# How an antibody Fv reads the helical face of an excisionase-family domain

## The surface beneath the binder

The target is a DNA-binding domain-containing protein of the excisionase family from *Pseudomonas abietaniphila*, and the sequence shown may be only one domain of it. The binder is an antibody Fv, a paired heavy-chain and light-chain variable region. Every structure and every verdict on binding here is computed by a model that scores predicted interfaces; nothing has been measured.

Target sequence: MSQPQPVTPLALGIDDAATAIGVARSALYAIVARGEIESFKLGKRRLILVKNLDAYINRVAKEGAR

Starting binder: VH: QVQLQESGPGLVKPSETLSLTCTVSGGSISSSRVSWGWIRQPPGKGLEWIGSIVPSAYAIYNPSLKSRVTISVDTSKNQFSLKMNSMTAADTAVYYCARQGGVYDDDDDDSSQQRFDYWGQGTLVTVSS VL: QSALTQPPSVSGAPGQRVAISCTGSSAKIGAGDPVHWYQQLPRTAPKLLIYGNNKRASGVPDRFSGSQSGTSASLVITGLQPEDEADYFCQSYVFRPILNVFGTGTKVTVL

In silico complex, binder last:
Amino acid sequence: MSQPQPVTPLALGIDDAATAIGVARSALYAIVARGEIESFKLGKRRLILVKNLDAYINRVAKEGAR
Amino acid sequence: QVQLQESGPGLVKPSETLSLTCTVSGGSISSSRVSWGWIRQPPGKGLEWIGSIVPSAYAIYNPSLKSRVTISVDTSKNQFSLKMNSMTAADTAVYYCARQGGVYDDDDDDSSQQRFDYWGQGTLVTVSS
Amino acid sequence: QSALTQPPSVSGAPGQRVAISCTGSSAKIGAGDPVHWYQQLPRTAPKLLIYGNNKRASGVPDRFSGSQSGTSASLVITGLQPEDEADYFCQSYVFRPILNVFGTGTKVTVL
């Protein structure tokens, strides 16, 4: 079996992150503002690390499983 | 108008890996506020979402399939792809690619969220010796 | 896994009204999650029919309508036509966990 060869980014822009989790851009900014997902700036762009988005998704999944 | 077309082998041996590609035409895979999904339908049965990917290559998967599925995107070819490992007879299905709509900032009506508005014609994948 | 429950089949004569229910196993529909509907004609891909509970996709006749009330959603076809004979699927998006869930499907038969 060959190993998977995924091409996964290290970080996303806000628009793609919002689209991926199915929320409006303004809702994602609110999530970030509350500190529920960490973000950072690279130049003028605000980005979210994939690992932080993954962690958020896992948290909300555990909350919904209850 | 946007059109999607699946391509790949129609026959896969048990335990092997399925590899499918979806080619998008009439629009850009990098379109704002959309994602690109894979859905399957076993013959005579219902639809199951496999996963979706945004243009920057971040993918979300159905938790029931996540351990053996990888979705990828090649924006330069206007394509996205599905790999599914460890195929069994239960994976025999028609596989569809589709465009999935996002949520817009000035749309207070969340009711449009995550609809599949354009579909490919589907490709039958049979898992058999 | 999780699925939205639909009746396996409904039937009606031409010109009659049929209704298809879509009910969540966890009652998530009643919490405001939107429902979309797809028509799948024989040997074809699904096609978006209704989105956001009650909005018709482009080109869909007004004899198709959707609604959401309580813990279920409904697709109604009035003035039933022979070409409406198809499978119909509902779909909802769940945020916790993030998941696209399809209904079990309903075959509409025109008598």

Residues are numbered sequentially along each chain. The binder covers a largely greasy helical face of the target, edged by acids and by a loop with exposed backbone. Heavy-chain CDR-H2 lies over target L12, D16, T19, A20, V50, L53, D54 and I57. Light-chain CDR-L3 covers target I21, G22, V23, Y56, V60, A61 and E63. Heavy-chain CDR-H3 reaches the loop near target G22 and A24.

Each candidate below is compared with the parent sequence, the best design so far, which starts as the binder above.

## The T19 edge and the E63 end

The first candidate carries the heavy-chain edit V34P in CDR-H1. In the parent sequence, V34 makes only marginal contact with target T19. The candidate is a poorer predicted binder, and the parent sequence stays. The model cannot place P34 with confidence. With so little contact to lose, the likelier cause is proline's rigidity disturbing the loop, though the contacts cannot confirm it.

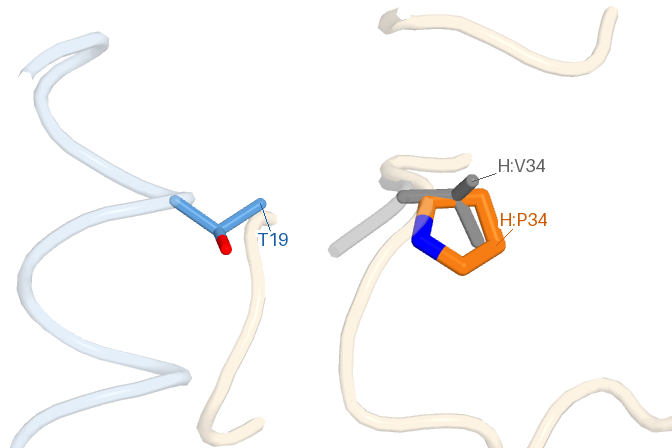
Heavy-chain V34P laid onto the parent pose near target T19, with the old side chain gray, the new one orange and the target's residues blue. Each close-up shows one of several predicted models, with close polar atoms joined by dashes; only those that persist from model to model count as bonds in the text.

At the other end of the interface, the next edit is light-chain R96M in CDR-L3. R96 rests against target V60 and forms a salt bridge with target E63. Predicted binding is weaker, so R96 is kept. M96 has no reliable modelled position. Methionine is uncharged and cannot form the salt bridge, which may contribute to the drop.

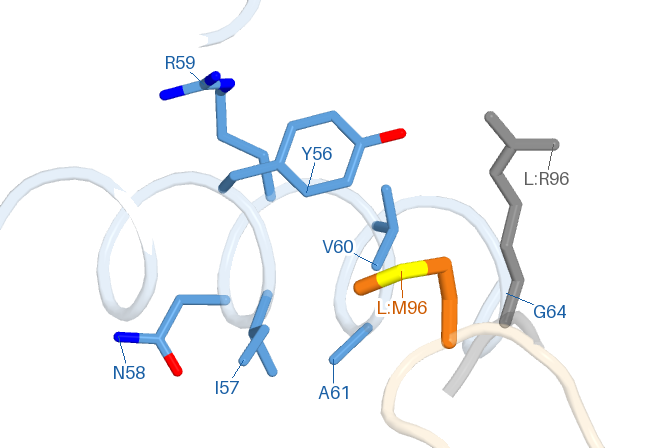
Light-chain R96M laid onto the parent pose, with target Y56, I57, N58, R59, V60, A61 and G64.

## The helical patch under CDR-H2, and E63 again

Heavy-chain Y58 sits in CDR-H2 against target L12, A20, V50, L53, D54 and I57, and also hydrogen-bonds to D54. The edit is Y58N. The predicted effect is negative, and Y58 remains. N58 has no trustworthy placement. Asparagine is polar but small and lacks an aromatic ring, so it probably cannot cover this greasy patch.

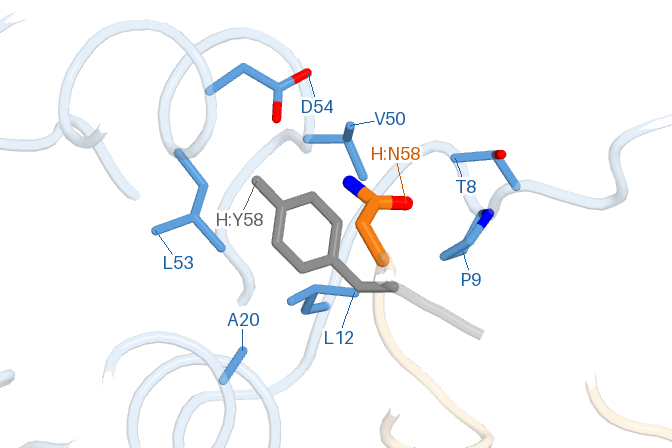
Heavy-chain Y58N laid onto the parent pose, with target T8, P9, L12, A20, V50, L53 and D54.

A second edit at light-chain position 96 is R96P, again replacing the residue that touches target V60 and pairs with E63. Predicted binding is essentially unchanged, and the parent sequence is retained. P96 keeps the contact with V60 but loses the salt bridge. Losing that charge pair therefore does not by itself explain the weaker result with methionine.

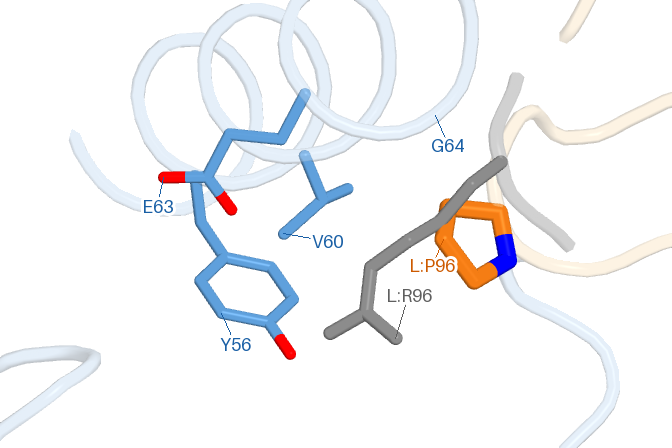
Light-chain R96P beside target Y56, V60, E63 and G64.

The next candidate combines heavy-chain Y58F + I60V with light-chain Y93L. Y58 makes the contacts described above, I60 touches target A20, and light-chain Y93 lies on target G22 and hydrogen-bonds to the backbone of I21. Together they give a poorer predicted binder, and none is adopted. No edited residue is placed confidently. Phenylalanine and leucine both lack the hydroxyl of tyrosine, so lost polar contacts may matter, but the three effects cannot be separated.

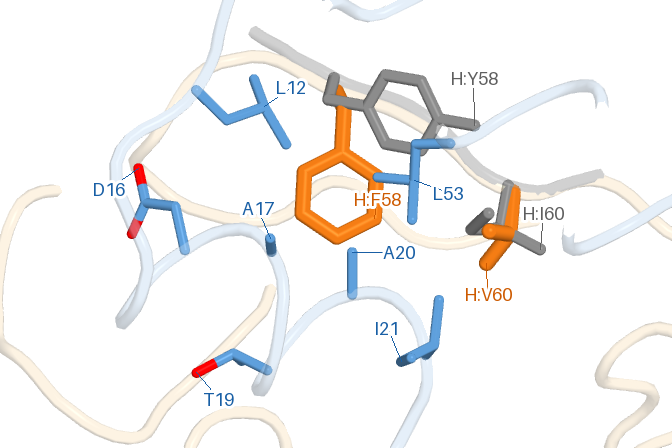
Heavy-chain Y58F + I60V laid onto the parent pose, with target L12, D16, A17, T19, A20, I21 and L53.

Heavy-chain Y58L is then tried alone, replacing the same tyrosine on the helical patch and its hydrogen bond to target D54. Predicted binding is again weaker, and Y58 stays. The position of L58 is unresolved. Leucine is greasy but has neither a ring nor a hydroxyl, which suggests that hydrophobicity alone is not enough here.

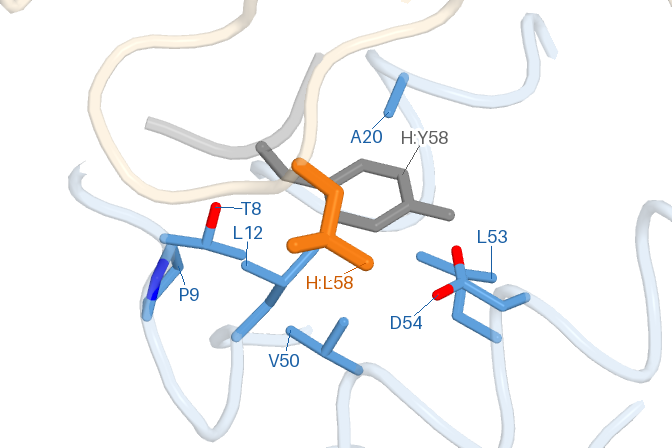
Heavy-chain Y58L laid onto the parent pose, with target T8, P9, L12, A20, V50, L53 and D54.

## CDR-L3 over the I21–V23 loop

This candidate joins heavy-chain A57G + D109S to light-chain Y93F. A57, in CDR-H2, only grazes target V7 and P9; D109, in CDR-H3, has no lasting target contact; Y93 touches G22 and hydrogen-bonds to the backbone of I21. The predicted effect is positive, and all three edits enter the parent sequence. F93 now lies against both I21 and G22, while light-chain F95 gains target V60. Heavy-chain Q114 loses its hydrogen bond to the backbone of T19. The added greasy contact may outweigh the lost hydrogen bonds, but no single edit can be credited.

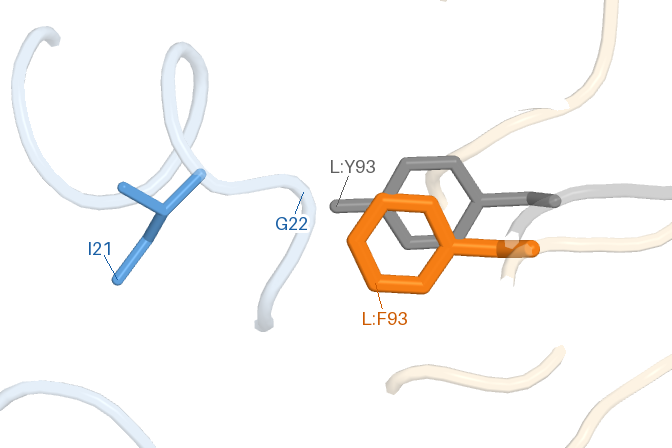
Light-chain Y93F beside target I21 and G22.

Three neighbouring light-chain edits follow: F93M + F95L + R96S. In the parent sequence, F93 covers target I21 and G22, F95 covers V23, Y56 and V60, and R96 contacts V60 and pairs with E63. Predicted binding is much weaker, and the edits are dropped. None of the new side chains settles into a dependable modelled position. The set removes two aromatic rings and a positive charge at once, a plausible cause that cannot be divided among them.

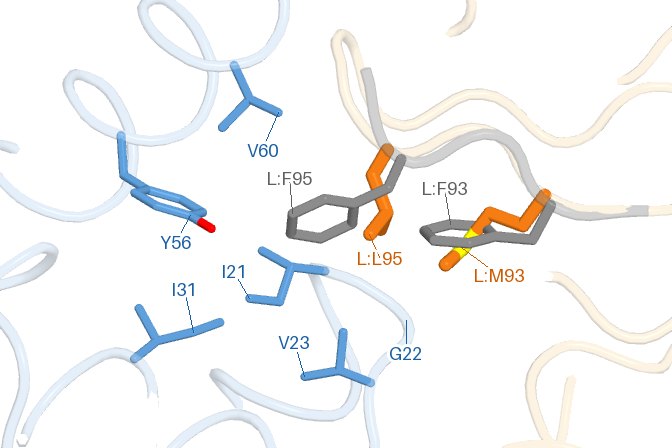
Light-chain F93M + F95L laid onto the parent pose, with target I21, G22, V23, I31, Y56 and V60.

## D16 and T19 beneath the heavy chain

The next candidate carries heavy-chain V54W + P55K + D110I. V54 rests on target D16, T19 and A20; P55 lightly touches D16; D110, in CDR-H3, hydrogen-bonds to the backbone of A24. It is a far poorer predicted binder, and the parent sequence is unchanged. All three replacements lack a confident placement. Tryptophan may be too bulky where valine fits, and isoleucine cannot replace the aspartate's hydrogen bond, but the edits are not tested apart.

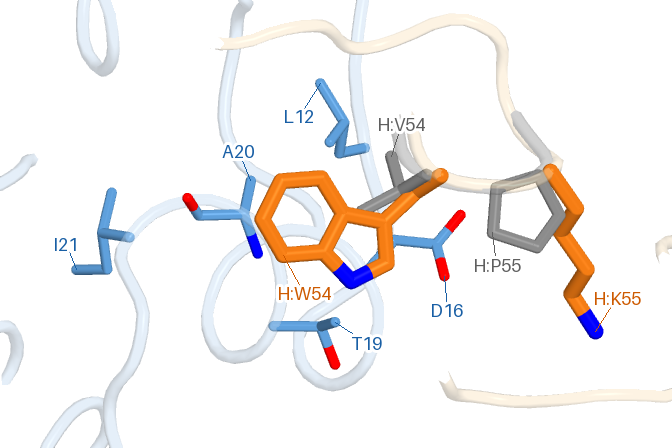
Heavy-chain V54W + P55K laid onto the parent pose, with target L12, D16, T19, A20 and I21.

Heavy-chain S35K changes a CDR-H1 residue that only brushes target T19. Predicted binding weakens, so S35 stays. Yet K35 gains contact with T19 and a hydrogen bond to its backbone. Elsewhere, S56 loses its backbone hydrogen bond to D16, and light-chain F93 loses I21. Those losses may offset the lysine's gains.

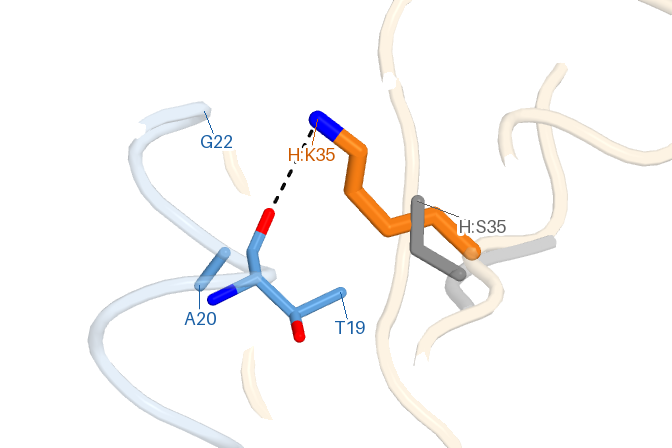
Heavy-chain S35K beside target T19, A20 and G22.

Another combination pairs heavy-chain S56T + Y58R with light-chain I98R. S56 hydrogen-bonds to target D16 through both backbone and side chain, Y58 covers the helical patch and bonds to D54, and I98 sits on I21 and I57. The predicted effect is strongly negative, and nothing is carried forward. The model offers no firm position for any edited residue. Placing two charged arginines against mostly greasy surface is a likely problem, though the share of each edit is unknown.

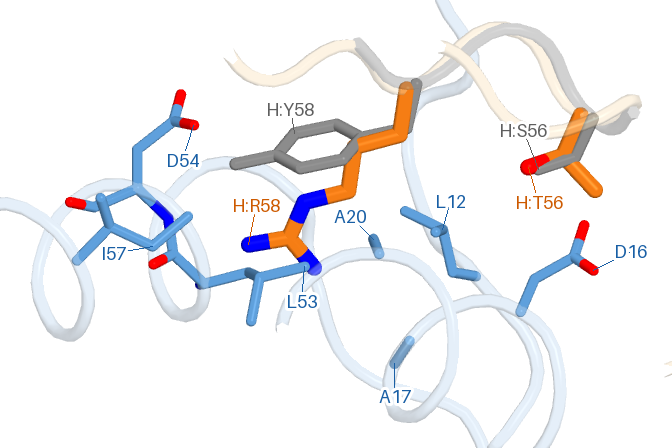
Heavy-chain S56T + Y58R laid onto the parent pose, with target L12, D16, A17, A20, L53, D54 and I57.

## Loop positions away from the target

Heavy-chain G101I + S109D, both in CDR-H3, are combined with light-chain L99R in CDR-L3. S109D restores the starting residue, and none of the three parent residues makes a steady target contact. Predicted binding is much weaker, and the parent sequence holds. The new residues do not touch the target either. Heavy-chain Y58 loses I57, and I60 loses A20 and I57, while heavy-chain D105 gains a hydrogen bond to the backbone of S26 and light-chain R96 gains G64. The lost greasy contacts may contribute, but they do not clearly explain so large a drop.

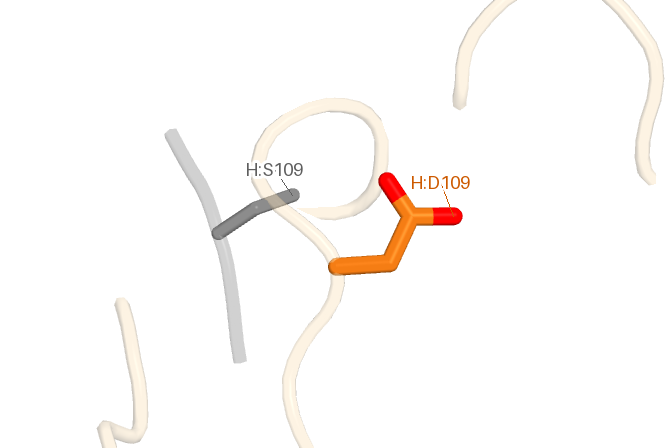
Heavy-chain S109D, with the old binder laid onto the new pose and no target residue close enough to be drawn.

Light-chain P34L alters a CDR-L1 residue with no steady target contact. The candidate is a better predicted binder, and L34 joins the parent sequence. L34 does not touch the target either, and the contacts offer no explanation for the gain.

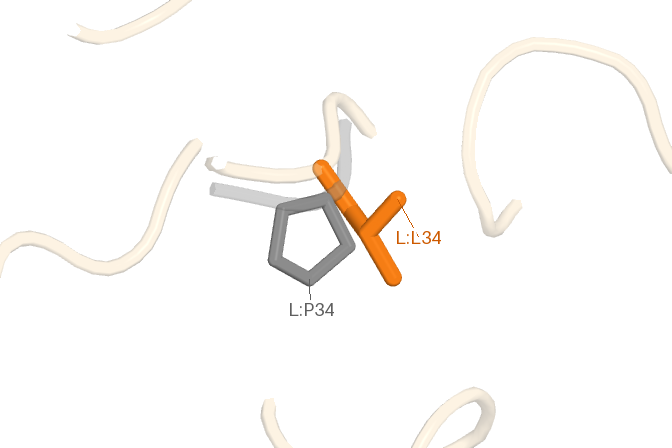
Light-chain P34L, with no target residue close enough to be drawn.

## CDR-H2 between the helical patch and D16

Heavy-chain V54W + Y58Q now come with light-chain F95P. V54 touches target D16, T19 and A20; Y58 covers the helical patch and bonds to D54; F95 lies on V23, Y56 and V60. Together they make a far poorer predicted binder, and all are set aside. Their modelled positions are uncertain. Two aromatic side chains disappear from greasy contacts, a reasonable explanation that still leaves the effect of V54W unresolved.

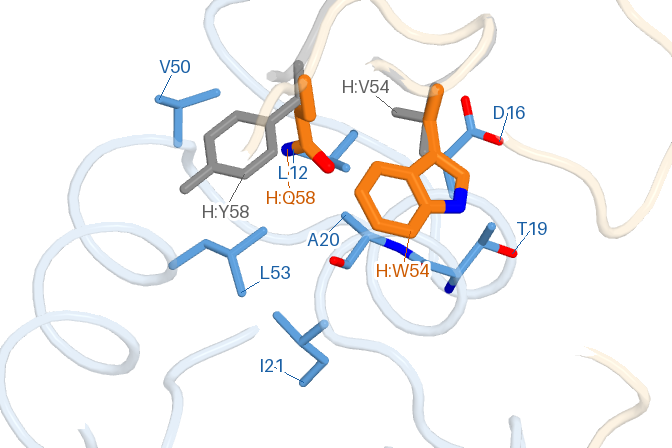
Heavy-chain V54W + Y58Q laid onto the parent pose, with target L12, D16, T19, A20, I21, V50 and L53.

Heavy-chain S35K returns, now on a parent sequence containing light-chain L34. As before, S35 barely meets target T19. This time predicted binding is about level with the parent sequence, which is kept. K35 again contacts T19 and hydrogen-bonds to its backbone. V54 loses D16, S56 loses its backbone hydrogen bond to D16, and Q114 loses one to the backbone of G22, so gains and losses may roughly cancel.

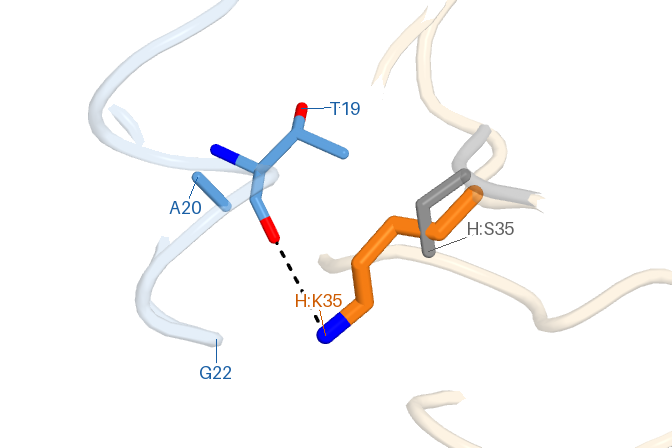
Heavy-chain S35K, on the parent containing light-chain L34, beside target T19, A20 and G22.

Heavy-chain S56M replaces the serine that hydrogen-bonds to target D16 through both backbone and side chain. Predicted binding is weaker, and S56 remains. M56 reaches target P9, L12 and D16; heavy-chain K66 gains a hydrogen bond to N58, and light-chain F95 gains I31. However, V54 loses D16, and I60 loses A20 and I57. Methionine's added greasy contact apparently does not repay the lost polar and neighbouring contacts.

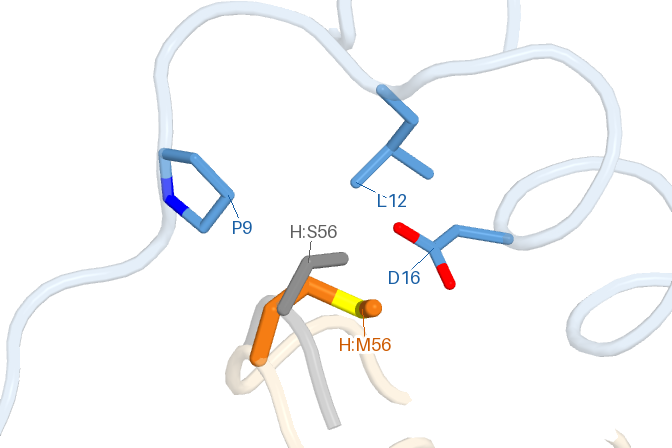
Heavy-chain S56M beside target P9, L12 and D16.

At the same position, heavy-chain S56E again replaces the serine bonded to target D16. Predicted binding is far weaker, and the edit is rejected. E56 has no secure modelled placement. Glutamate brings a negative charge towards an acidic residue, so repulsion is the likely reason.

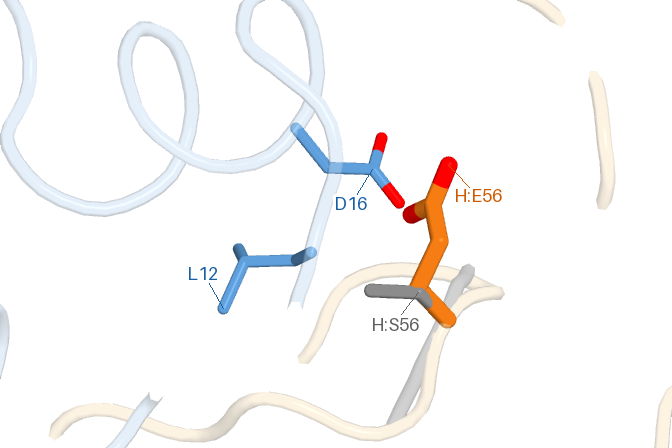
Heavy-chain S56E laid onto the parent pose, with target L12 and D16.

Heavy-chain S35K + V54I + S56M are then combined. S35 barely touches target T19, V54 rests on D16, T19 and A20, and S56 hydrogen-bonds to D16. The result is a better predicted binder, and all three edits are adopted. K35 contacts T19 and A20 and hydrogen-bonds to both backbones; I54 keeps valine's contacts and adds L12; M56 touches D16. I60 loses A20, and Q114 loses its hydrogen bond to the backbone of G22. The larger greasy side chain at 54 may help, but V54I is never tested alone, so the gain belongs to the combination.

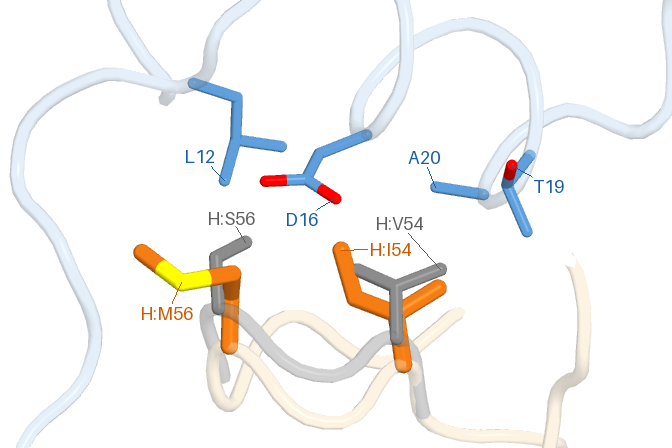
Heavy-chain V54I + S56M beside target L12, D16, T19 and A20.

This last candidate is the best design overall, with predicted binding far stronger than the starting binder's. It carries heavy-chain S35K, V54I, S56M, A57G and D109S, and light-chain P34L and Y93F.

Final binder: VH: QVQLQESGPGLVKPSETLSLTCTVSGGSISSSRVKWGWIRQPPGKGLEWIGSIIPMGYAIYNPSLKSRVTISVDTSKNQFSLKMNSMTAADTAVYYCARQGGVYDDDDSDSSQQRFDYWGQGTLVTVSS VL: QSALTQPPSVSGAPGQRVAISCTGSSAKIGAGDLVHWYQQLPRTAPKLLIYGNNKRASGVPDRFSGSQSGTSASLVITGLQPEDEADYFCQSFVFRPILNVFGTGTKVTVL

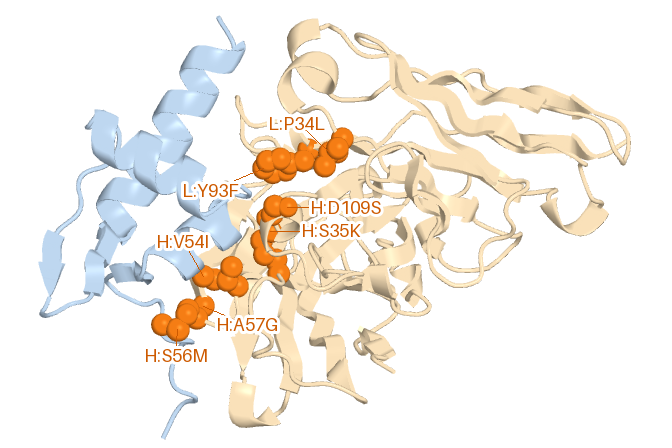
The whole final complex, with the target pale blue, the binder pale orange and the side chains that differ from the start shown as orange spheres.

## What this target wants from a binder

The predictions favor a tyrosine at heavy-chain 58, where an aromatic ring and a polar group together meet the greasy helical patch and target D54. Asparagine and leucine each fare worse alone; phenylalanine, arginine and glutamine fail only in combinations, so their individual costs are less certain.

Near target D16 and T19, a medium-sized greasy residue suits heavy-chain 54, with isoleucine favored only as part of a set. Tryptophan there appears only in much weaker combinations. Heavy-chain 56 depends on its surroundings: methionine is unfavorable alone but accepted alongside K35 and I54, while glutamate beside D16 is best avoided. Lysine at heavy-chain 35 can reach the backbone of T19, yet its predicted value also shifts with context.

On the light chain, the predictions favor aromatic residues at 93 and 95 over the I21–V23 loop and Y56, and a greasy residue at 98 against I21 and I57, though the evidence at all three comes from combined edits. At 96, arginine can pair with E63, but proline does about as well and methionine does worse, so the charge is useful rather than clearly essential.

Finally, positions without target contact still deserve care. Light-chain P34L improves the prediction and heavy-chain V34P harms it, and neither result can be read from the contacts alone.